Target, a Streptomyces SMP-30/Gluconolactonase/LRE-like region domain-containing protein (possibly just one domain of it): MSAGWEVAVAEPAWLGEGPTWDAPACRLIWVDIPSARGHTFTPATGRRTVMATEQHVGAAKPRAGGGAVVNLRDGVGCYDASGAFSWLCREPVPGRRGNDAAVAPDGSLWAGTMRYDERAGGGTLSRVAPDGTVTRILPDVTVSNGIGWSPDGRLMYYVDSPTRRVDVFDLDDKGLVRGRRPFARISEPEAAPRRRAFRGRAAASAP

Starting minibinder, 81 residues: MEDVKELTLEEIDKIAKEEGIPDLLSIAAKALKNAVIIFPDGIKAGSGIVPSNDDRRKKAPYKDKTVTIYRQKTEEELKNR

In silico complex, binder last:
Amino acid sequence: MSAGWEVAVAEPAWLGEGPTWDAPACRLIWVDIPSARGHTFTPATGRRTVMATEQHVGAAKPRAGGGAVVNLRDGVGCYDASGAFSWLCREPVPGRRGNDAAVAPDGSLWAGTMRYDERAGGGTLSRVAPDGTVTRILPDVTVSNGIGWSPDGRLMYYVDSPTRRVDVFDLDDKGLVRGRRPFARISEPEAAPRRRAFRGRAAASAP
Amino acid sequence: MEDVKELTLEEIDKIAKEEGIPDLLSIAAKALKNAVIIFPDGIKAGSGIVPSNDDRRKKAPYKDKTVTIYRQKTEEELKNR
Repeated sequence: MSAGWEVAVAEPAWLGEGPTWDAPACRLIWVDIPSARGHTFTPATGRRTVMATEQHVGAAKPRAGGGAVVNLRDGVGCYDASGAFSWLCREPVPGRRGNDAAVAPDGSLWAGTMRYDERAGGGTLSRVAPDGTVTRILPDVTVSNGIGWSPDGRLMYYVDSPTRRVDVFDLDDKGLVRGRRPFARISEPEAAPRRRAFRGRAAASAP
Repeated sequence: MEDVKELTLEEIDKIAKEEGIPDLLSIAAKALKNAVIIFPDGIKAGSGIVPSNDDRRKKAPYKDKTVTIYRQKTEEELKNR
């Protein structure tokens, strides 16, 4: 029995990704990429919201003054607190879309891309400054995914998902990376009970 | 280069707490196809491929993957069982 836990949201999705905790608002944010939808869930109230985005959305991150920054198919966009949309930058490339993204300590968005067909090397990682200036950080990634930084801002942790590794880079004072090396290979978790098996099997079959 | 350690997500979570890298767990989960992440405030989220034999495929336009959100019940809710 999984006492103490219950399903809060189990809606169908085309490709649900990117659950992120928005601590100031005490809510979970995620996206359904081909549906062009951002989702939130507030555990304290049970409130759910759904927001339509302009295009397929790879990631949605909260903005300090309200609204969200979104990594869309053709670039990075912003919604202000009133819900009004504007592009921060655009780089449409046939067969490519935005994927994961993260807000760096300096306020820029590091935005990844990948090809819809997941062709090796078909994606990028770019830094997008608040004024829309784009710096290419990595040119030949496949499924640009997890991105984060050490507390002192000197290291960047990164996942290109097919590698099954977290890599780490040195981050210089100009916001560029170098010195890519493995941090850890991530082992598969031990198989968890299936949803069906959990209901009828796990605790009851101990004899 | 030093040897690459193979770590579980649980081991990554311990490092993240010890080193003060709050996002490291969710970053590392992106190296896996199926992962369940525990967030602050009693929330965990799993994303994973919906199996071909799941009844949800028959009733909805599922493609590949969904996000399932779980919450930890409050003490008040547990008392009301």

The site is broad. The binder's second helix lies against target Asn145 to Gly148, Tyr157 and Ile186, while its N-terminal loop runs beside target Ala184 to Ser187. Its first two strands meet the area around target Trp21, and its third pairs with the target's N-terminal strand.

Every structure and binding outcome here is computed, and none comes from an experiment. Each candidate is built on and compared with the reference, meaning the best design so far.

## Candidate 1: M1S+L24P+K30P

Binder Met1 has no lasting contact, Leu24 rests against target Tyr157 and Phe183, and Lys30 forms a salt bridge with target Asp100 and a hydrogen bond with Asn145. The variant is predicted to be strongly affinity-lowering and is dropped.

No reliable bound structure emerges. Two prolines probably disrupt the second helix, besides removing its contacting side chains.

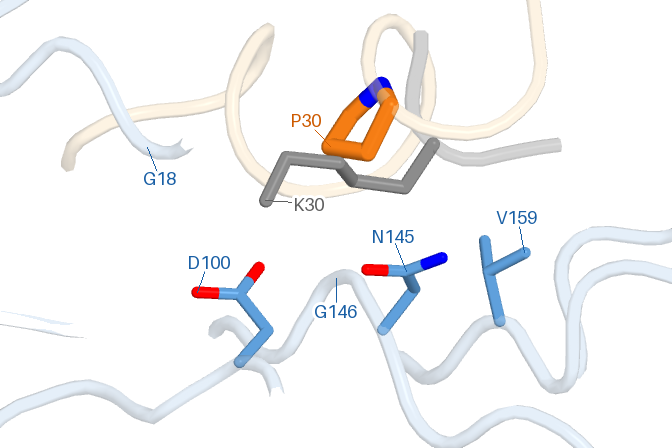
K30P near target Asp100, Asn145 and Val159, with the old side chain gray, the new one orange and target residues blue. Here and below, any dashes link polar atoms that lie close in one sampled model; a bond that most other predictions lack is treated as absent in the text.

## Candidate 2: D13N+D41Y

Binder Asp13 sits off the interface, and Asp41, in a loop, touches target Trp21. Placed in the reference, the pair shifts predicted binding favorably and is carried forward.

Tyr41 keeps Trp21 and adds target Cys26 and Pro43, while Asn13 still contacts nothing. An aromatic ring plausibly suits this nonpolar patch better than a carboxylate, though neither substitution is tried alone.

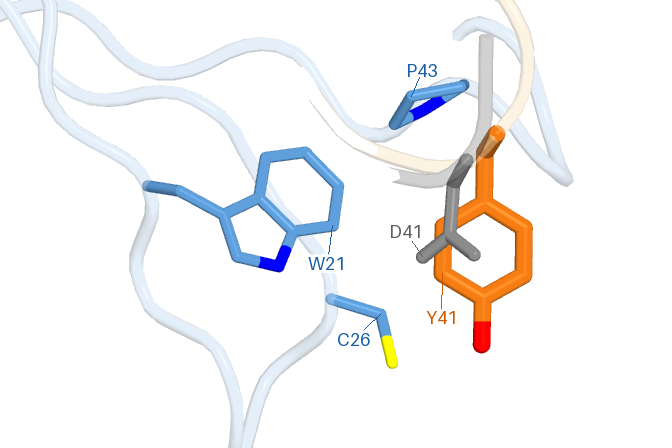
D41Y with target Trp21, Cys26 and Pro43.

## Candidate 3: I27V+I38P+P61G

Binder Ile27 lies over target Gly146 to Gly148, while Ile38 and Pro61 have no steady partners in this reference. Bottom line: improved predicted binding, and this becomes the reference.

Val27 trades Gly148 for target Tyr157, Pro38 makes no contact, and Gly61 only grazes target Trp14. Nearby, binder Lys30 regains its hydrogen bond to target Asn145, and Ala31 reaches target Val159. The helix may sit better, or the backbone changes may help, but the contacts cannot assign credit.

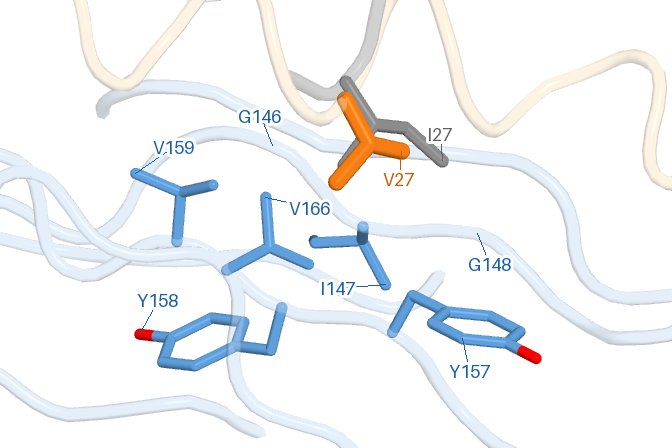
I27V with target Gly146, Ile147, Gly148 and Tyr157.

## Candidate 4: L7R+L24S+Y62F

Binder Leu7 touches target Ala184 and makes backbone hydrogen bonds to Arg185 and Ser187. Leu24 meets target Tyr157 and Phe183, and Tyr62 meets target Trp14. With these substitutions, the modelled complex seems far more loosely bound, so the reference stays.

Arg7 and Phe62 keep their predecessors' contacts, but Ser24 loses both aromatic partners. That makes L24S the likely cause, since serine is too small and polar to cover those rings.

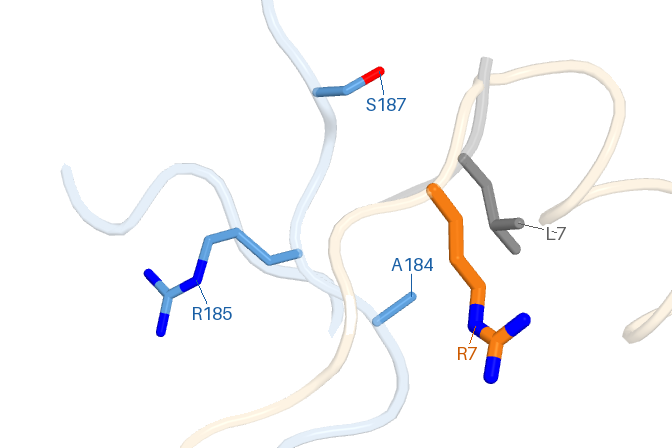
L7R with target Ala184, Arg185 and Ser187.

## Candidate 5: V27I+K30R+F39D

Binder Val27 contacts target Gly146, Ile147 and Tyr157, Lys30 pairs with target Asp100, and Phe39 nestles among target Pro19, Thr20, Trp21 and Leu28. In simulations, this variant binds much less favorably than the reference and is discarded.

Ile27 stays at the interface and Arg30 keeps the salt bridge, but Asp39 loses the whole patch and the binder shifts. Putting a charge on that hydrophobic surface is the probable problem.

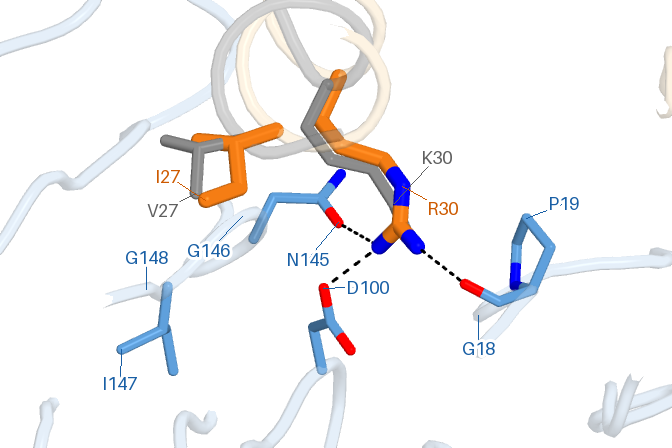
K30R and V27I with target Pro19, Asp100 and Asn145 to Gly148.

## Candidate 6: K30R+R57F

Binder Lys30 bonds with target Asp100 and Asn145, and Arg57 touches target Pro12. The variant comes out as affinity-preserving in the prediction, leaving the reference in place.

Arg30 retains the salt bridge but not the Asn145 hydrogen bond, and Phe57 spreads over target Pro12, Ala13 and Trp14. Either positive side chain seems workable at position 30, which argues against blaming K30R for candidate 5.

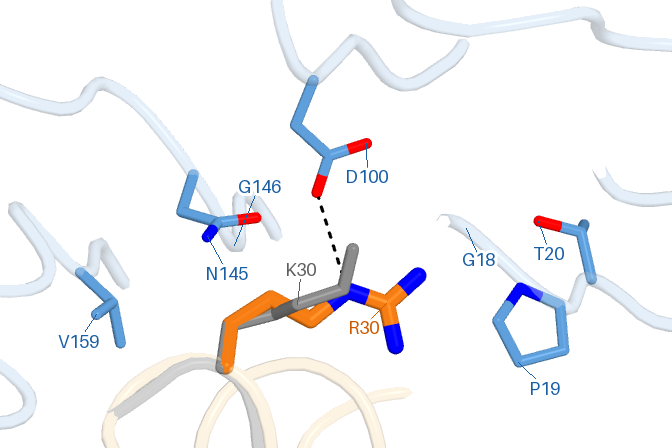
K30R with target Gly18, Asp100, Asn145 and Val159.

## Candidate 7: D23E+G61S

Binder Asp23 has no stable contact, and Gly61 brushes target Trp14. Added to the reference, these shift computed binding unfavorably and are not kept.

Glu23 reaches target Gly148 and hydrogen-bonds to the Trp149 backbone, while Ser61 touches nothing. The binder moves, and its Tyr41 loses target Cys26. The new bond may come at the expense of the fit elsewhere, or the loop may prefer glycine's flexibility.

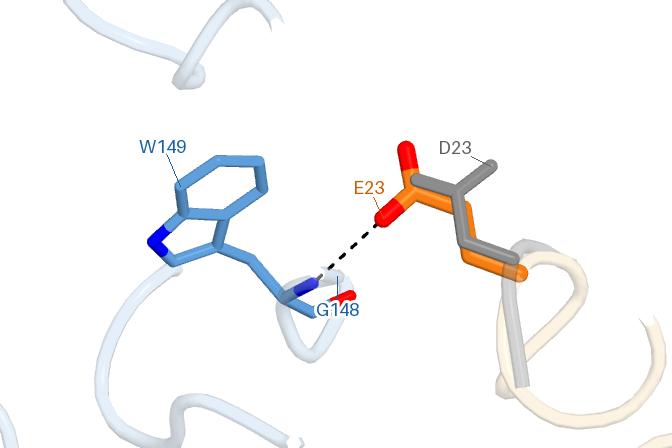
D23E with target Gly148 and Trp149.

## Candidate 8: A31I+I69V+K73L

Binder Ala31 faces target Val159, Arg164 and Ile186. Ile69 contacts target Val9, Leu28, Trp30 and Phe41, and Lys73 lies along target Gly4 and Glu6. Bottom line: predicted binding is essentially unaffected, and the reference stands.

Val69 and Leu73 keep the same partners and backbone hydrogen bonds, as expected for strand pairing with conservative changes to the buried surface. Ile31 adds target Arg165, but binder Lys30 loses target Val159 and Ser161, perhaps cancelling any gain.

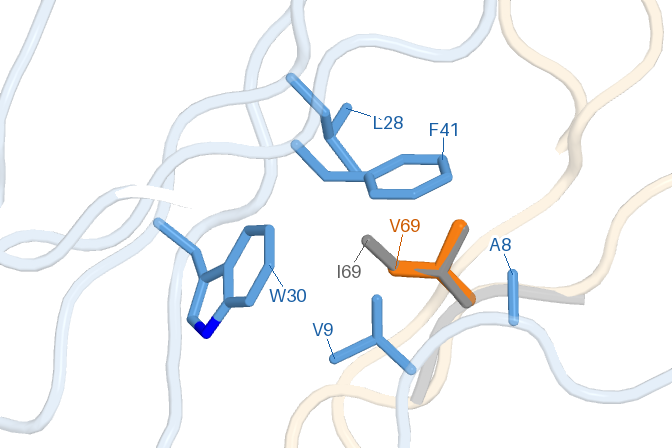
I69V with target Val9, Leu28, Trp30 and Phe41.

## Candidate 9: V67Y+T68L

Binder Val67 sits against target Gly16, Glu17, Pro19 and Trp30, and Thr68 against target Val7. With this pair, the modelled complex seems about as tightly bound, so nothing is carried forward.

Tyr67 keeps Gly16 and Trp30 and gains a backbone hydrogen bond with target Glu11, while Leu68 switches to target Ala10. The strand apparently accommodates larger uncharged residues by exchanging contacts.

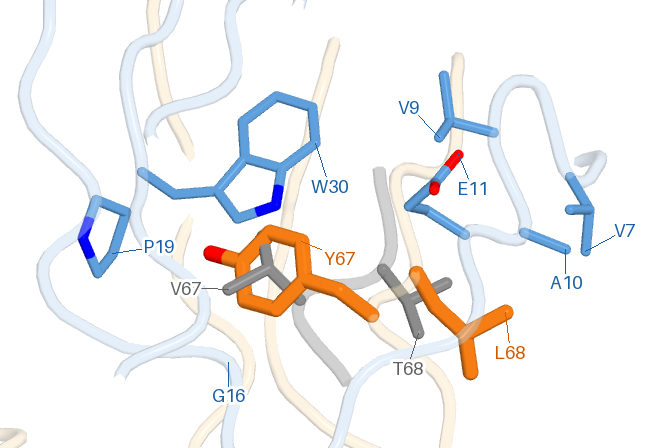
V67Y and T68L with target Val7, Ala10, Glu11, Gly16 and Trp30.

## Candidate 10: V27I+F39D

Binder Val27 again starts on target Gly146, Ile147 and Tyr157, and Phe39 on the patch around target Trp21. The simulated variant binds far less favorably than the reference and is set aside.

Ile27 keeps its partners and adds Gly148. Asp39 only skims Trp21 and Leu28, the binder is displaced, and its Pro40 also loses Trp21. The penalty recurs without K30R, strengthening the suspicion that the phenyl ring anchors this region.

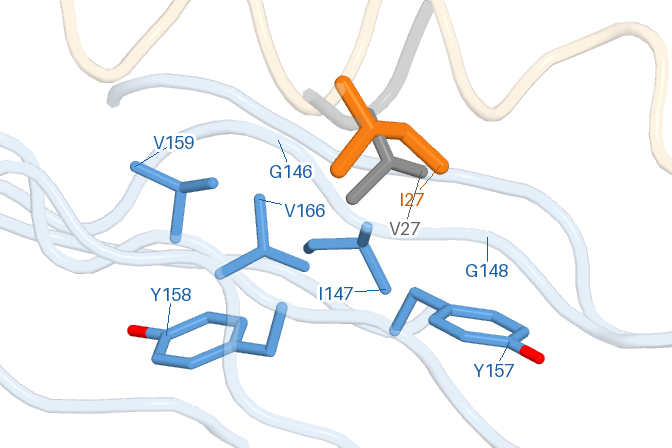
V27I with target Gly146 to Gly148, Tyr157 and Val159.

## Candidate 11: V27I+L32I+P51V

Alongside the change at binder Val27, over target Gly146, Ile147 and Tyr157, this replaces Leu32, which touches target Ile186 and Glu188, and Pro51, which grazes target Arg194. The variant is predicted to be affinity-lowering and is not adopted.

Ile27 adds target Gly148, Ile32 adds Pro189, and Val51 meets Pro19. However, binder Phe39 loses target Trp21 and Tyr41 loses target Pro43. Val51 may crowd that region, though its effect is not isolated.

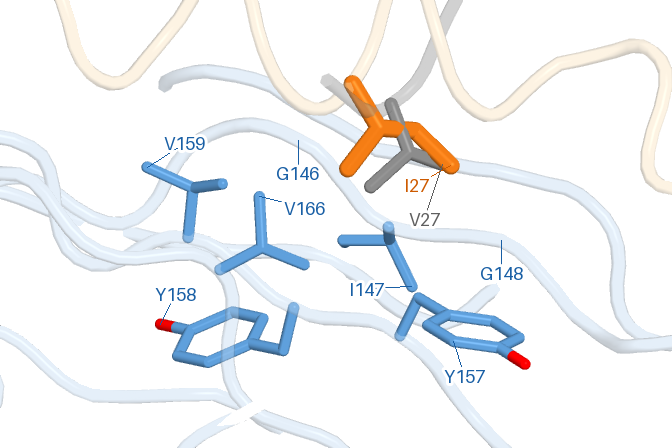
V27I with target Gly146, Ile147, Gly148 and Tyr157.

## Candidate 12: A28I+V67D+K73R

Binder Ala28 touches target Ile186, Val67 lies by target Glu17 and Trp30, and Lys73 pairs with the target Gly4 backbone. In the reference, these shift predicted binding sharply for the worse and are rejected.

The complex cannot be modelled with confidence. Asp67 would put negative charge beside Glu17 and a hydrophobic ring, and Ile28 may be too bulky for its space. Either could be responsible.

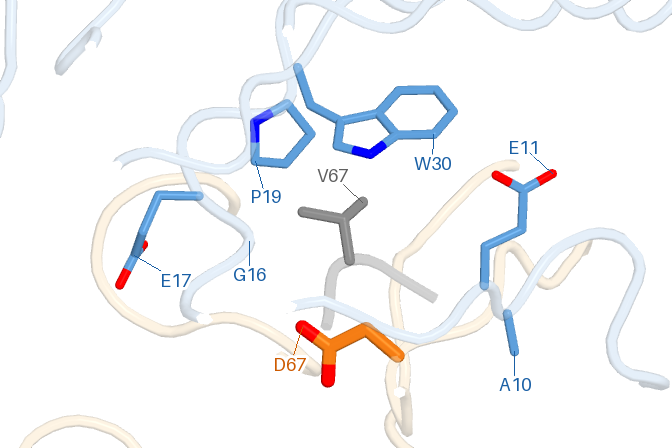
V67D laid onto the earlier design's pose, with target Gly16, Glu17, Pro19 and Trp30.

## Candidate 13: P40Y+K44V+P51Y

Binder Pro40 rests on target Trp21, Lys44 on target Trp5, and Pro51 lightly on target Arg194. Bottom line: much poorer predicted binding, with the reference retained.

The binder repositions. Tyr40 has no partner, Val44 moves to Trp21, and Tyr51 reaches target Pro19, Leu28 and Trp30 while hydrogen-bonding to the Gly16 and Glu17 backbone. Binder Phe39 loses Trp21 and Leu28, suggesting that the new tyrosine at 51 competes for its patch.

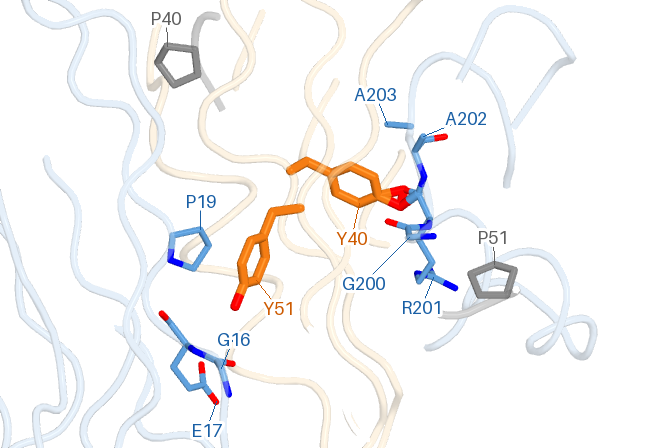
P51Y and P40Y, with the old binder laid onto the new pose, and target Gly16, Glu17 and Pro19.

## Candidate 14: P22E+V27I+P51R

Binder Pro22 has no regular partner, Val27 covers target Gly146, Ile147 and Tyr157, and Pro51 is just within reach of target Arg194. With these, the computed complex seems about as tightly bound, and the reference is unchanged.

Glu22 and Arg51 stay off the interface, while Ile27 swaps Tyr157 for Gly148. Isoleucine thus looks acceptable at position 27, pointing to the accompanying substitutions in candidates 5, 10 and 11. It also cautions against crediting I27V for candidate 3.

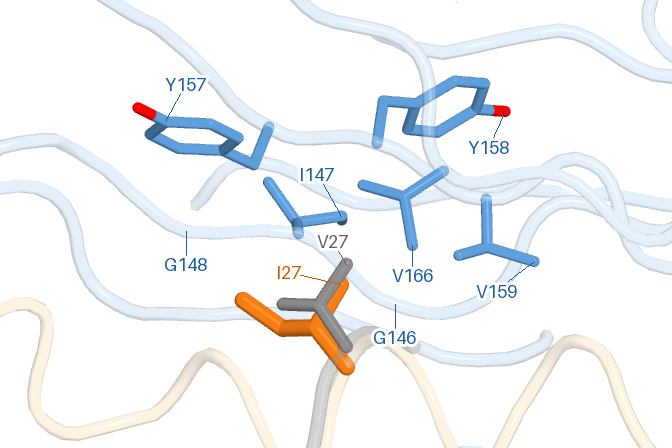
V27I with target Gly146 to Gly148, Tyr157 and Val166.

## Candidate 15: L24N+F39H

Binder Leu24 contacts target Tyr157 and Phe183, and Phe39 contacts target Pro19, Thr20, Trp21 and Leu28. In simulations, the variant binds much less favorably than the reference and is dropped.

No dependable binding arrangement is found. Both substitutions make a hydrophobic contact more polar, which fits the earlier results at these positions, but histidine's own effect cannot be separated out.

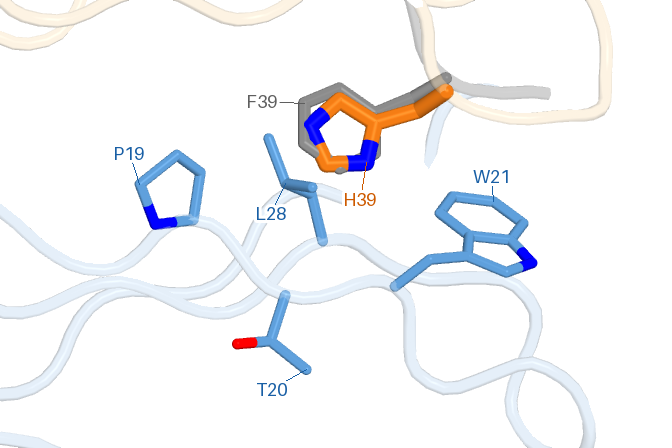
F39H with target Pro19, Thr20, Trp21 and Leu28.

## Candidate 16: V36I+K73L

Binder Val36 makes no persistent contact, and Lys73 lies against target Gly4 and Glu6. The variant is predicted to be strongly affinity-lowering and is not kept.

Leu73 preserves its contacts, Ile36 reaches target Trp5, and the binder shifts so that its Phe39 loses target Pro19 and Leu28. Since K73L was tolerated in candidate 8, V36I is the likelier cause, though the contacts do not explain why so small a change costs so much.

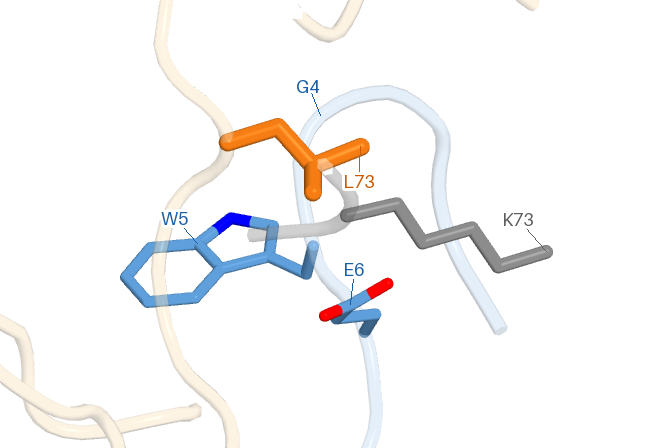
K73L, with the old binder laid onto the new pose, and target Gly4, Trp5 and Glu6.

## What the target wants

The best design is candidate 3, carrying D13N+I27V+I38P+D41Y+P61G. It is predicted to bind far better than the start, with a confidently modelled interface.

Final sequence: MEDVKELTLEEINKIAKEEGIPDLLSVAAKALKNAVIPFPYGIKAGSGIVPSNDDRRKKAGYKDKTVTIYRQKTEEELKNR

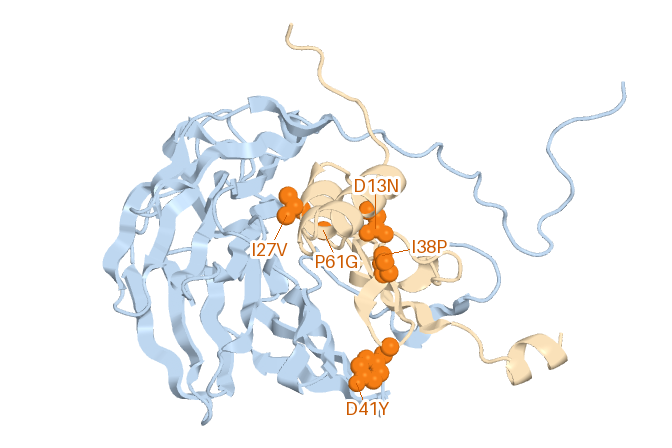
The whole final complex, with the target pale blue, the binder pale orange and the side chains that differ from the start as orange spheres.

The predictions favor hydrophobic anchors at binder Leu24, against target Tyr157 and Phe183, and binder Phe39, against target Pro19, Trp21 and Leu28. Tyrosine at binder position 41 appears to extend that second patch. Along the second helix, they favor valine or isoleucine at 27 and lysine or arginine at 30, opposite target Asp100.

The binder's N-terminal loop and third strand should keep their backbone pairing, with valine or tyrosine at 67 and isoleucine or valine at 69, near target Trp30.

The predictions disfavor designs with prolines inside the second helix, polar replacements at 24 or 39, or aspartate at 67 combined with more bulk at 28. Position 36 also calls for caution, and new contacts that displace Phe39 are expected to cost more than they return.